Side-chain recognition of a YhcG N-terminal domain-containing protein by an antibody Fv

A phenylalanine at the very end of the target chain was the only aromatic residue in a largely polar site built mostly from loops. The target was a YhcG N-terminal domain-containing protein from Enterobacterales, and the binder was an antibody Fv. All structures and outcomes described here were predicted computationally, and none was tested by experiment.

Target sequence: MLSNSIRPQYTIYYLGAKLIQCIREQASSTLDSIDLFDKFRKKTTSKITFVQYMYTLNWLYLLDLIELNENGDIVICF

Starting design: VH: QVQLVQSGAEVKKPGASVKVSCKAFGYTTLKYAIHWVRQAPGQGLEWVGWIKTFFGFTNYAQKFQGRVTMTRDTSISTAYMELSRLRSDDTAVYYCAREKERVKGWAIWGQGTMVTVSS VL: DIQMTQSPSSVSASVGDRVTIACRASESVSSYLNWYQQRPGKAPQLLIYAASTRLSGVPSRFSGSGSGTDFTLTINSLQPEDFATYYCQQYYESSSTFGGGTKLEIK

Structure prediction before any mutation:
């Protein structure tokens, strides 16, 4: 059960789905991580913290949906 | 080195459809979108849309919504753009383009496909 | 859609001149701005991406600058092969748009 202090819109599953939606809309296959964070907050809510975003990115990385290149850019694998 | 090779020129009547192909040669991958751009004679560049080849997600310019369909066949590294209900102002050269590895711009372009719509 | 306004629409210049082409976005595109050169009868060729990064092999006389809404392409010491049409392009949002182009002609 999710904690009663964590709203559904802040769970990793919800944030992951929204980040995937945001990413699928991007024209480029390589994205600046800060620019993507800004677009992600606009897509969801400005209350999303950078830490929540980093956990969401890590989840997508574990699913092989993204990679990081040597410059720290996010490389889309889908 | 990646090359994009497009299908040959087409002549169509108003109301018909056209399907242009864009085949990738060389080191190919599914992670890059194929963008479609057109250019009417003597005019500027106009973005038509893109297709992300891995899952087939598409995004079309508002002007072409409802008339354009982009598809791909991953087994032959080929993307397609189909434009329906053609009219004379669809006469243009149609280009496909793609990003190059580590380049955040469209460094790889097809040779262009002339589509002429006349009665 | 973000509109891209390019100026001038054409310019006449001589070999050796310095030429500056402007591109303005209707809203911020950060640094997601590319410049292309197109010679008659040819596909566009990428010159500069990310507002200021020159593609490998592009002569150093080409430079790009700007961020947000205002961008420039500068060609120092114009060469005969530089007479072409130049386009800016934003790729910040999911849709992309091009400027109207700037035709560079020999005076």
């Amino acid at each position: 059960m999710l904690s009663n202090s964590i709203r559904p819109q802040y769970t990793i599953y919800y944030l992951g789905a929204k980040l995937i939606q945001c990413i699928r809309e991007q024209a480029s296959s390589t994205l600046d991580s800060i620019d993507l964070f800004d677009k992600f907050r606009k897509k969801t809510t400005s209350k999303i913290t950078f830490v929540q975003y980093m956990y969401t990115l890590n989840w997508l990385y574990l699913l092989d949906l993204i990679e990081l290149n040597e410059n720290g850019d996010i490389v889309i694998c889908f | 080195q990646v090359q994009l090779v497009q299908s040959g020129a087409e002549v169509k009547k108003p109301g018909a459809s056209v399907k242009v192909s864009c085949k990738a040669f060389g080191y190919t991958t599914l992670k890059y979108a194929i963008h479609w751009v057109r250019q009417a004679p003597g005019q500027g560049l106009e973005w038509v849309g893109w297709i992300k080849t891995f899952f087939g997600f598409t995004n079309y310019a508002q002007k072409f919504q409802g008339r354009v369909t982009m598809t791909r066949d991953t087994s032959i590294s080929t993307a397609y753009m189909e434009l329906s209900r053609l009219r004379s102002d669809d006469t243009a050269v149609y280009y496909c383009a793609r990003e190059k590895e580590r380049v955040k711009g469209w460094a790889i372009w097809g040779q262009g496909t002339m589509v002429t719509v006349s009665s | 859609d973000i509109q891209m306004t390019q100026s001038p629409s054409s310019v006449s210049a001589s070999v050796g001149d310095r030429v500056t082409i402007a591109c303005r976005a209707s809203e911020s595109v950060s640094s997601y701005l590319n410049w292309y050169q197109q010679r008659p009868g040819k596909a566009p060729q990428l010159l500069i991406y990310a507002a200021s990064t020159r593609l490998s092999g592009v002569p150093s006389r080409f430079s790009g600058s700007g961020s947000g809404t205002d961008f420039t392409l500068t060609i120092n010491s114009l060469q005969p092969e530089d007479f072409a049409t130049y386009y800016c392009q934003q790729y910040y949002e999911s849709s992309s748009t091009f400027g109207g182009g700037t035709k560079l002609e020999i005076k």

Residues are numbered sequentially along each chain, without an antibody numbering scheme. Those marked heavy or light belong to the binder, and the rest to the target. Each round compared one replacement with the working design, the best variant up to that point.

The first round replaced K with R at heavy position 52, where the lysine donated hydrogen bonds to the backbone of I23, R24 and Q26. With this replacement, predicted affinity fell. The arginine could not be placed reliably, but its broad guanidinium group may have fitted the clustered carbonyls less well than a compact ammonium group.

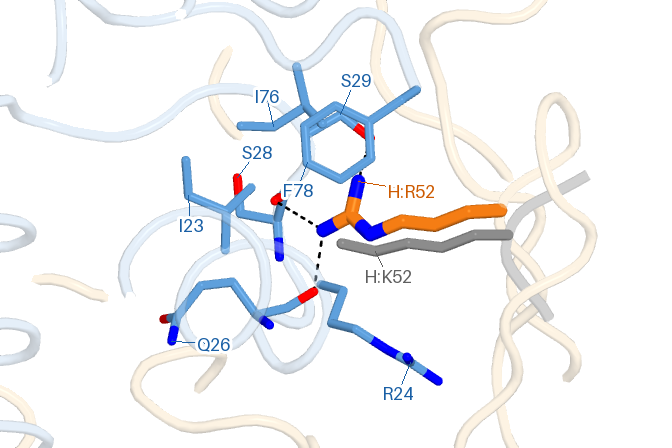
Heavy K to R at position 52 near I23, R24 and Q26, with the old side chain gray, the new one orange and target residues blue. The close-ups each come from a single predicted structure, whose polar contacts are dashed; the text counts only contacts that most of the models share.

Next came F to I at heavy position 57, whose ring lay against R24. The resulting complex was likely looser than that of the working design. Its geometry was uncertain, although a flat ring plausibly offered the target's arginine a better surface than a branched chain did.

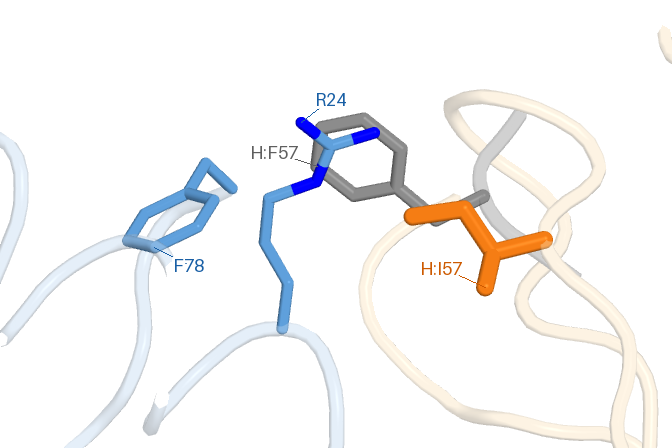
Heavy F to I at position 57, with R24 and F78.

Light Y32 rested on D35 and hydrogen-bonded to it. After Y to R at this position, the binder was predicted to bind more loosely. No dependable arrangement emerged for the arginine. A charge complementary to D35 was apparently no substitute for the ring and its hydroxyl.

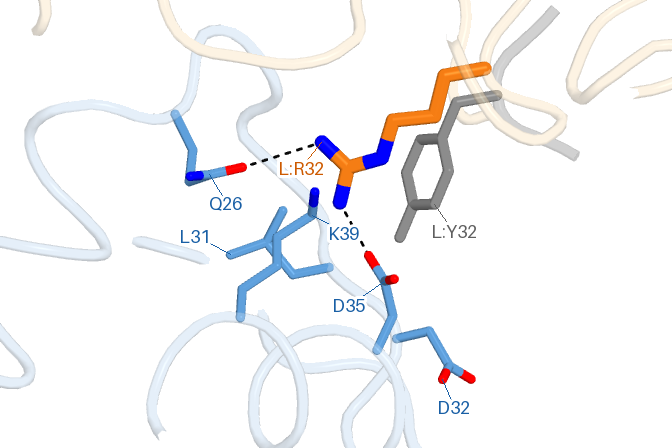
Light Y to R at position 32, with L31, D32 and D35.

The fourth round made W to H at heavy position 50, where the indole covered E25 and A27. The variant showed a predicted loss of affinity. The histidine's contacts remained unresolved, but its smaller, more polar ring probably covered less of this surface.

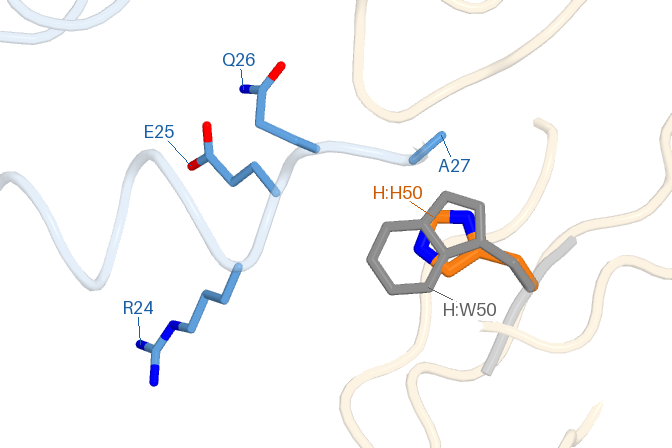
Heavy W to H at position 50, with E25 and A27.

The fifth round made K to S at heavy position 104, removing a lysine that lay along T30 and formed a salt bridge with D73. Against the working design, the variant roughly tied on predicted affinity. The serine only grazed S28, which suggested that the salt bridge had brought little net benefit.

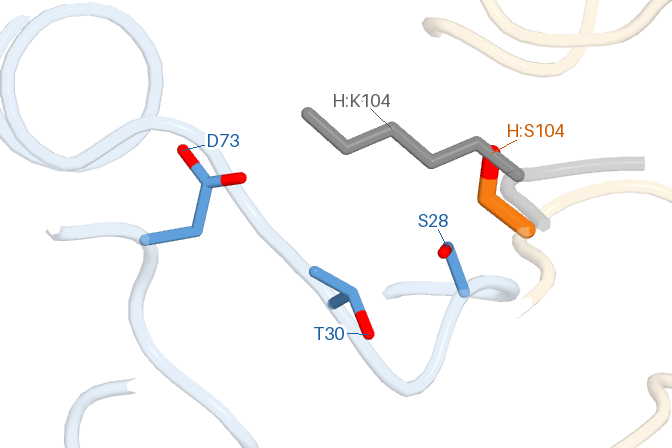
Heavy K to S at position 104, with S28, T30 and D73.

Heavy E99 pressed against S28 and hydrogen-bonded to that serine and to the backbone of S29. The binder was modified by E to D at this position, and its computed affinity fell. The aspartate had no trustworthy placement. Since it kept the charge but was one methylene shorter, inadequate reach was a reasonable explanation.

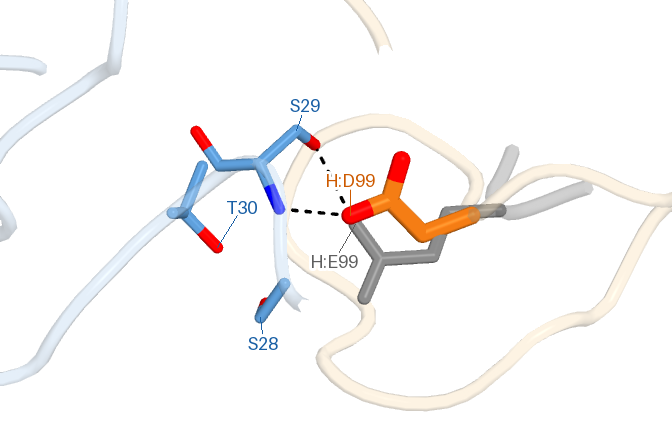
Heavy E to D at position 99, with S28 and S29.

The seventh round returned to the indole over E25 and A27, with W to V at heavy position 50. This complex was predicted to be far looser than that of the working design. Although the valine's contacts could not be established, the order of tryptophan, histidine and valine suggested a need for a broad, flat side chain.

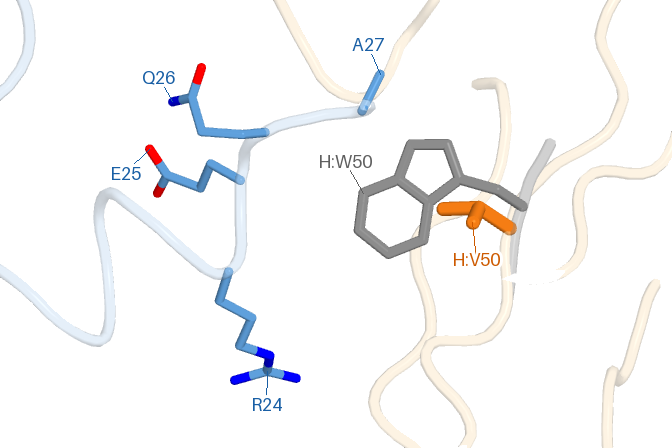
Heavy W to V at position 50, with E25 and A27.

The lysine beside T30 and D73 was then changed from K to I at heavy position 104. After this replacement, the binder likely bound much as before. Isoleucine still leaned on T30 but could form no salt bridge, again implying that the charge was dispensable.

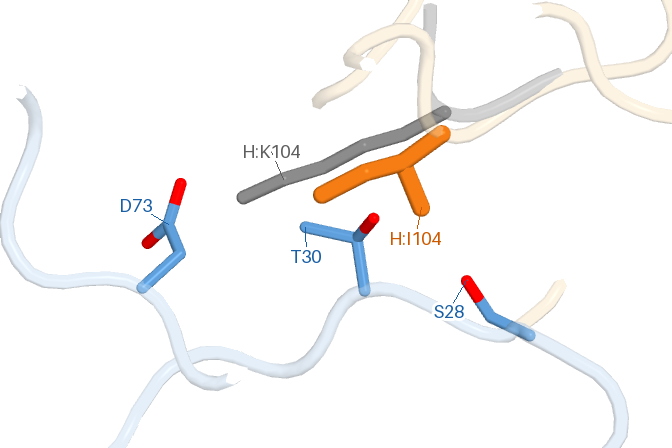
Heavy K to I at position 104, with T30 and D73.

The ninth round made E to I at heavy position 99, removing the carboxylate that engaged S28 and S29. The result was a large predicted loss of affinity. No reliable structure accompanied it, but isoleucine's inability to accept side-chain hydrogen bonds could explain why it fared worse than aspartate.

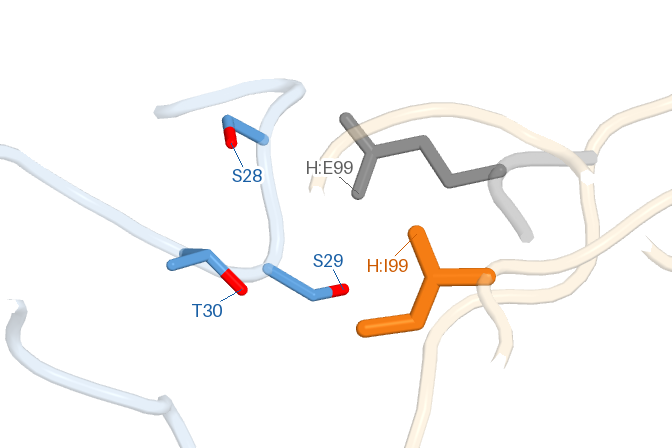
Heavy E to I at position 99, with S28, S29 and T30.

The tenth round, still built on the starting sequence, made R to N at heavy position 102, where the arginine formed a salt bridge with E70. The variant won on predicted affinity and became the working design. The asparagine sat against N69 and hydrogen-bonded to it, while heavy K31 gained a salt bridge with E67 and heavy E99 settled against S29. A short amide may have suited this polar stretch better than a long, flexible cation.

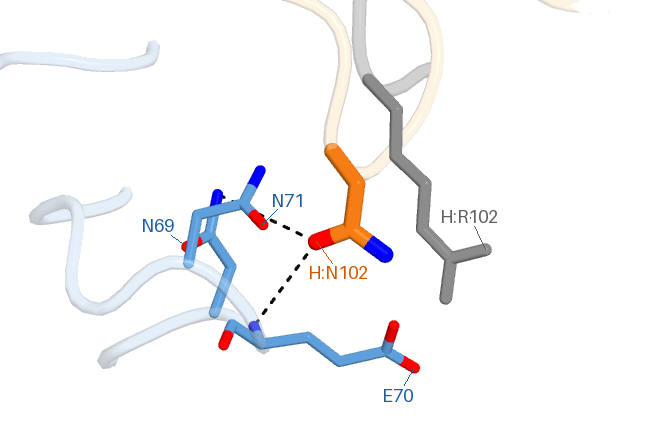
Heavy R to N at position 102, with N69, E70 and N71.

The following replacement was F to Y at heavy position 54, whose ring met the terminal F78. Modelled affinity held steady, and the phenylalanine was retained. Tyrosine met F78 too, and its hydroxyl appeared to add nothing useful. Elsewhere, heavy E99 no longer packed against S29.

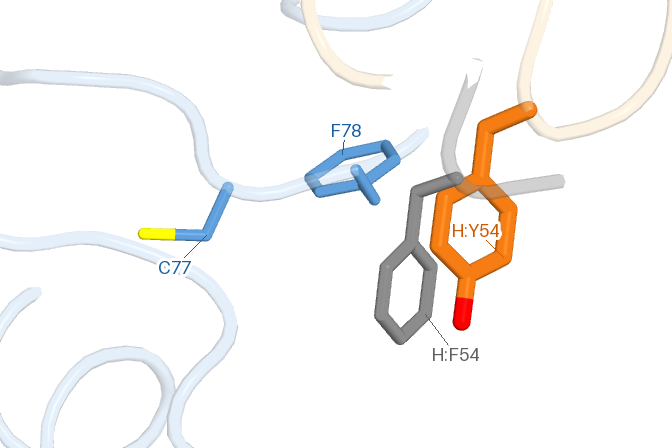
Heavy F to Y at position 54, with C77 and F78.

The twelfth round made K to N at heavy position 104, where the lysine now touched both T30 and D73 and kept its salt bridge. The complex was likely about as tight as before, so the lysine stayed. Asparagine hydrogen-bonded to S28 and the T30 backbone. Heavy E99 gained a hydrogen bond to S29, as did light S94 to the E25 backbone, but heavy K31 lost its pairing with E67. These exchanges may have roughly cancelled at an already tolerant position.

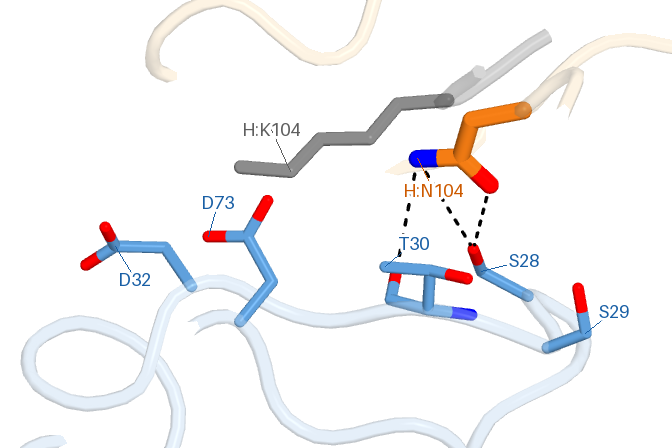
Heavy K to N at position 104, with S28, T30 and D73.

Light Y91 lay against S28. After Y to D at this position, the binder was expected to bind more tightly, and the replacement was carried forward alongside heavy N102. The aspartate hydrogen-bonded to S28 through both side chain and backbone, so a polar partner probably served the serine better than a bulky ring. Heavy N102 also gained hydrogen bonds to E70 and, through its own backbone, to N71.

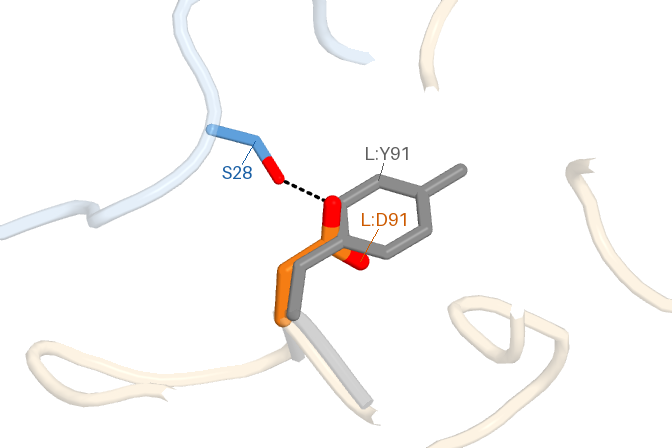
Light Y to D at position 91, with S28.

The fourteenth round made F to R at heavy position 54, again exchanging the ring that met F78. The variant gave a large predicted gain in affinity and became the working design. The arginine kept contact with F78 and hydrogen-bonded to the backbone of D64 and C77. Heavy R54 and heavy F55 both formed main-chain hydrogen bonds with F78, and heavy F55 reached L65. Meanwhile, heavy K52 traded its bonds to the I23 and R24 backbone for packing against R24, and heavy K31 lost touch with V75. Arginine probably succeeded by combining a nonpolar stem with far-reaching hydrogen-bond donors, which neither phenylalanine nor tyrosine could match.

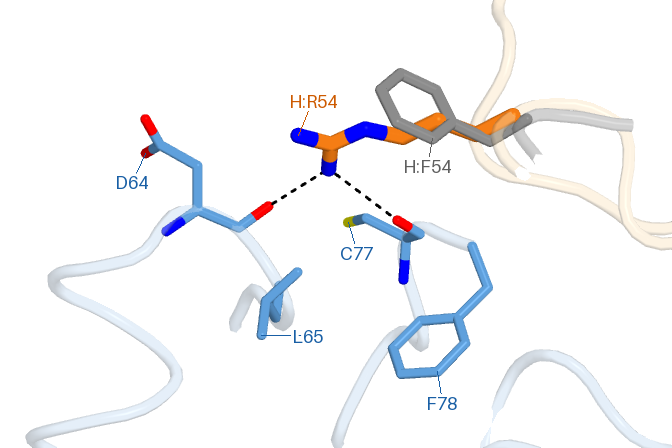
Heavy F to R at position 54, with D64, L65, C77 and F78.

Next was L to M at heavy position 30, where the leucine merely brushed F78. Against the working design, this variant was about level in predicted affinity and was not adopted. Methionine made no lasting contact with the target, although heavy N102 picked up packing against N69. The position seemed too peripheral for the exchange to matter.

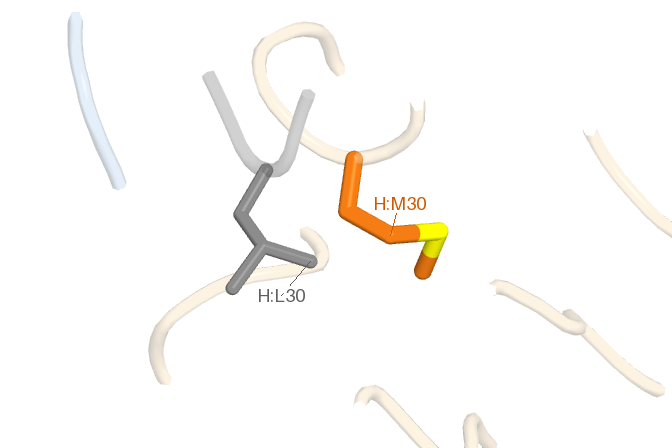
Heavy L to M at position 30, with no target residue near enough to be drawn.

The sixteenth round made Y to G at light position 32, where the tyrosine now lay across L31 and D35 and hydrogen-bonded to D35 and the backbone of the target's D32. Predicted affinity fell sharply. Glycine kept no stable hold on the target. Elsewhere, heavy Y32 lost its packing against V75, heavy K52 its packing against R24, and heavy R54 its main-chain bond with F78. Hydrogen bonds gained by heavy K52, heavy E99 and light S94 apparently could not compensate. Together with the arginine variant, this pointed to a specific need for tyrosine's shape and polarity.

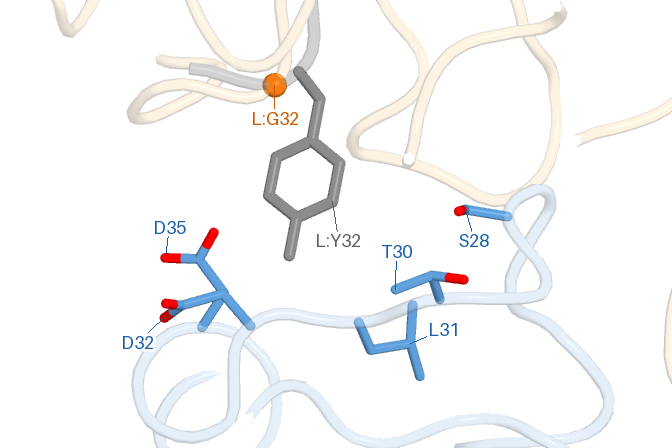
Light Y to G at position 32, with L31, D32 and D35.

The best design overall was that of the fourteenth round, which combined R to N at heavy position 102, Y to D at light position 91 and F to R at heavy position 54. It was predicted to bind far better than the starting design, and its interface was modelled with confidence.

Final design: VH: QVQLVQSGAEVKKPGASVKVSCKAFGYTTLKYAIHWVRQAPGQGLEWVGWIKTRFGFTNYAQKFQGRVTMTRDTSISTAYMELSRLRSDDTAVYYCAREKENVKGWAIWGQGTMVTVSS VL: DIQMTQSPSSVSASVGDRVTIACRASESVSSYLNWYQQRPGKAPQLLIYAASTRLSGVPSRFSGSGSGTDFTLTINSLQPEDFATYYCQQDYESSSTFGGGTKLEIK

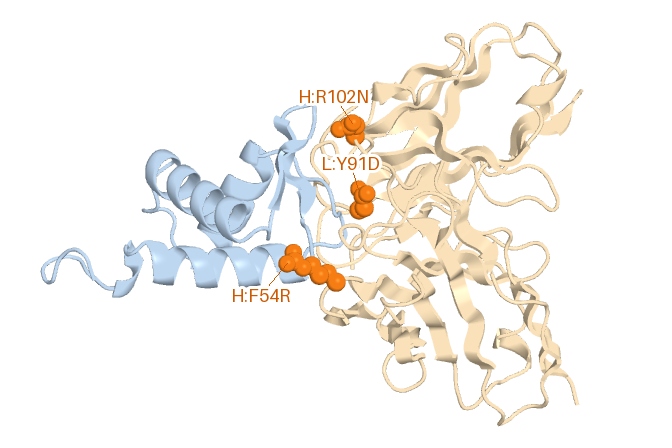
The whole final complex, with the target pale blue, the binder pale orange and the side chains that differ from the start as orange spheres.

The predictions favored a binder that met this target's exposed backbone and small polar residues with well-placed hydrogen bonds. They preferred arginine at heavy 54 for D64 and the chain terminus, lysine at heavy 52 for the backbone around Q26, and asparagine at heavy 102 for N69 to N71. The loop from S28 to T30 was best served by glutamate at heavy 99 and aspartate at light 91. Around these, the predictions favored aromatic surfaces: tryptophan at heavy 50 over A27, phenylalanine at heavy 57 against R24, and tyrosine at light 32 across L31 and D35. Heavy 104 tolerated varied side chains, and heavy 30 accepted methionine. The changes to avoid were shrinking or removing those three aromatic side chains, shortening heavy 99 or making it nonpolar, enlarging heavy 52 to arginine, and choosing a positive residue merely because an acidic one lay nearby.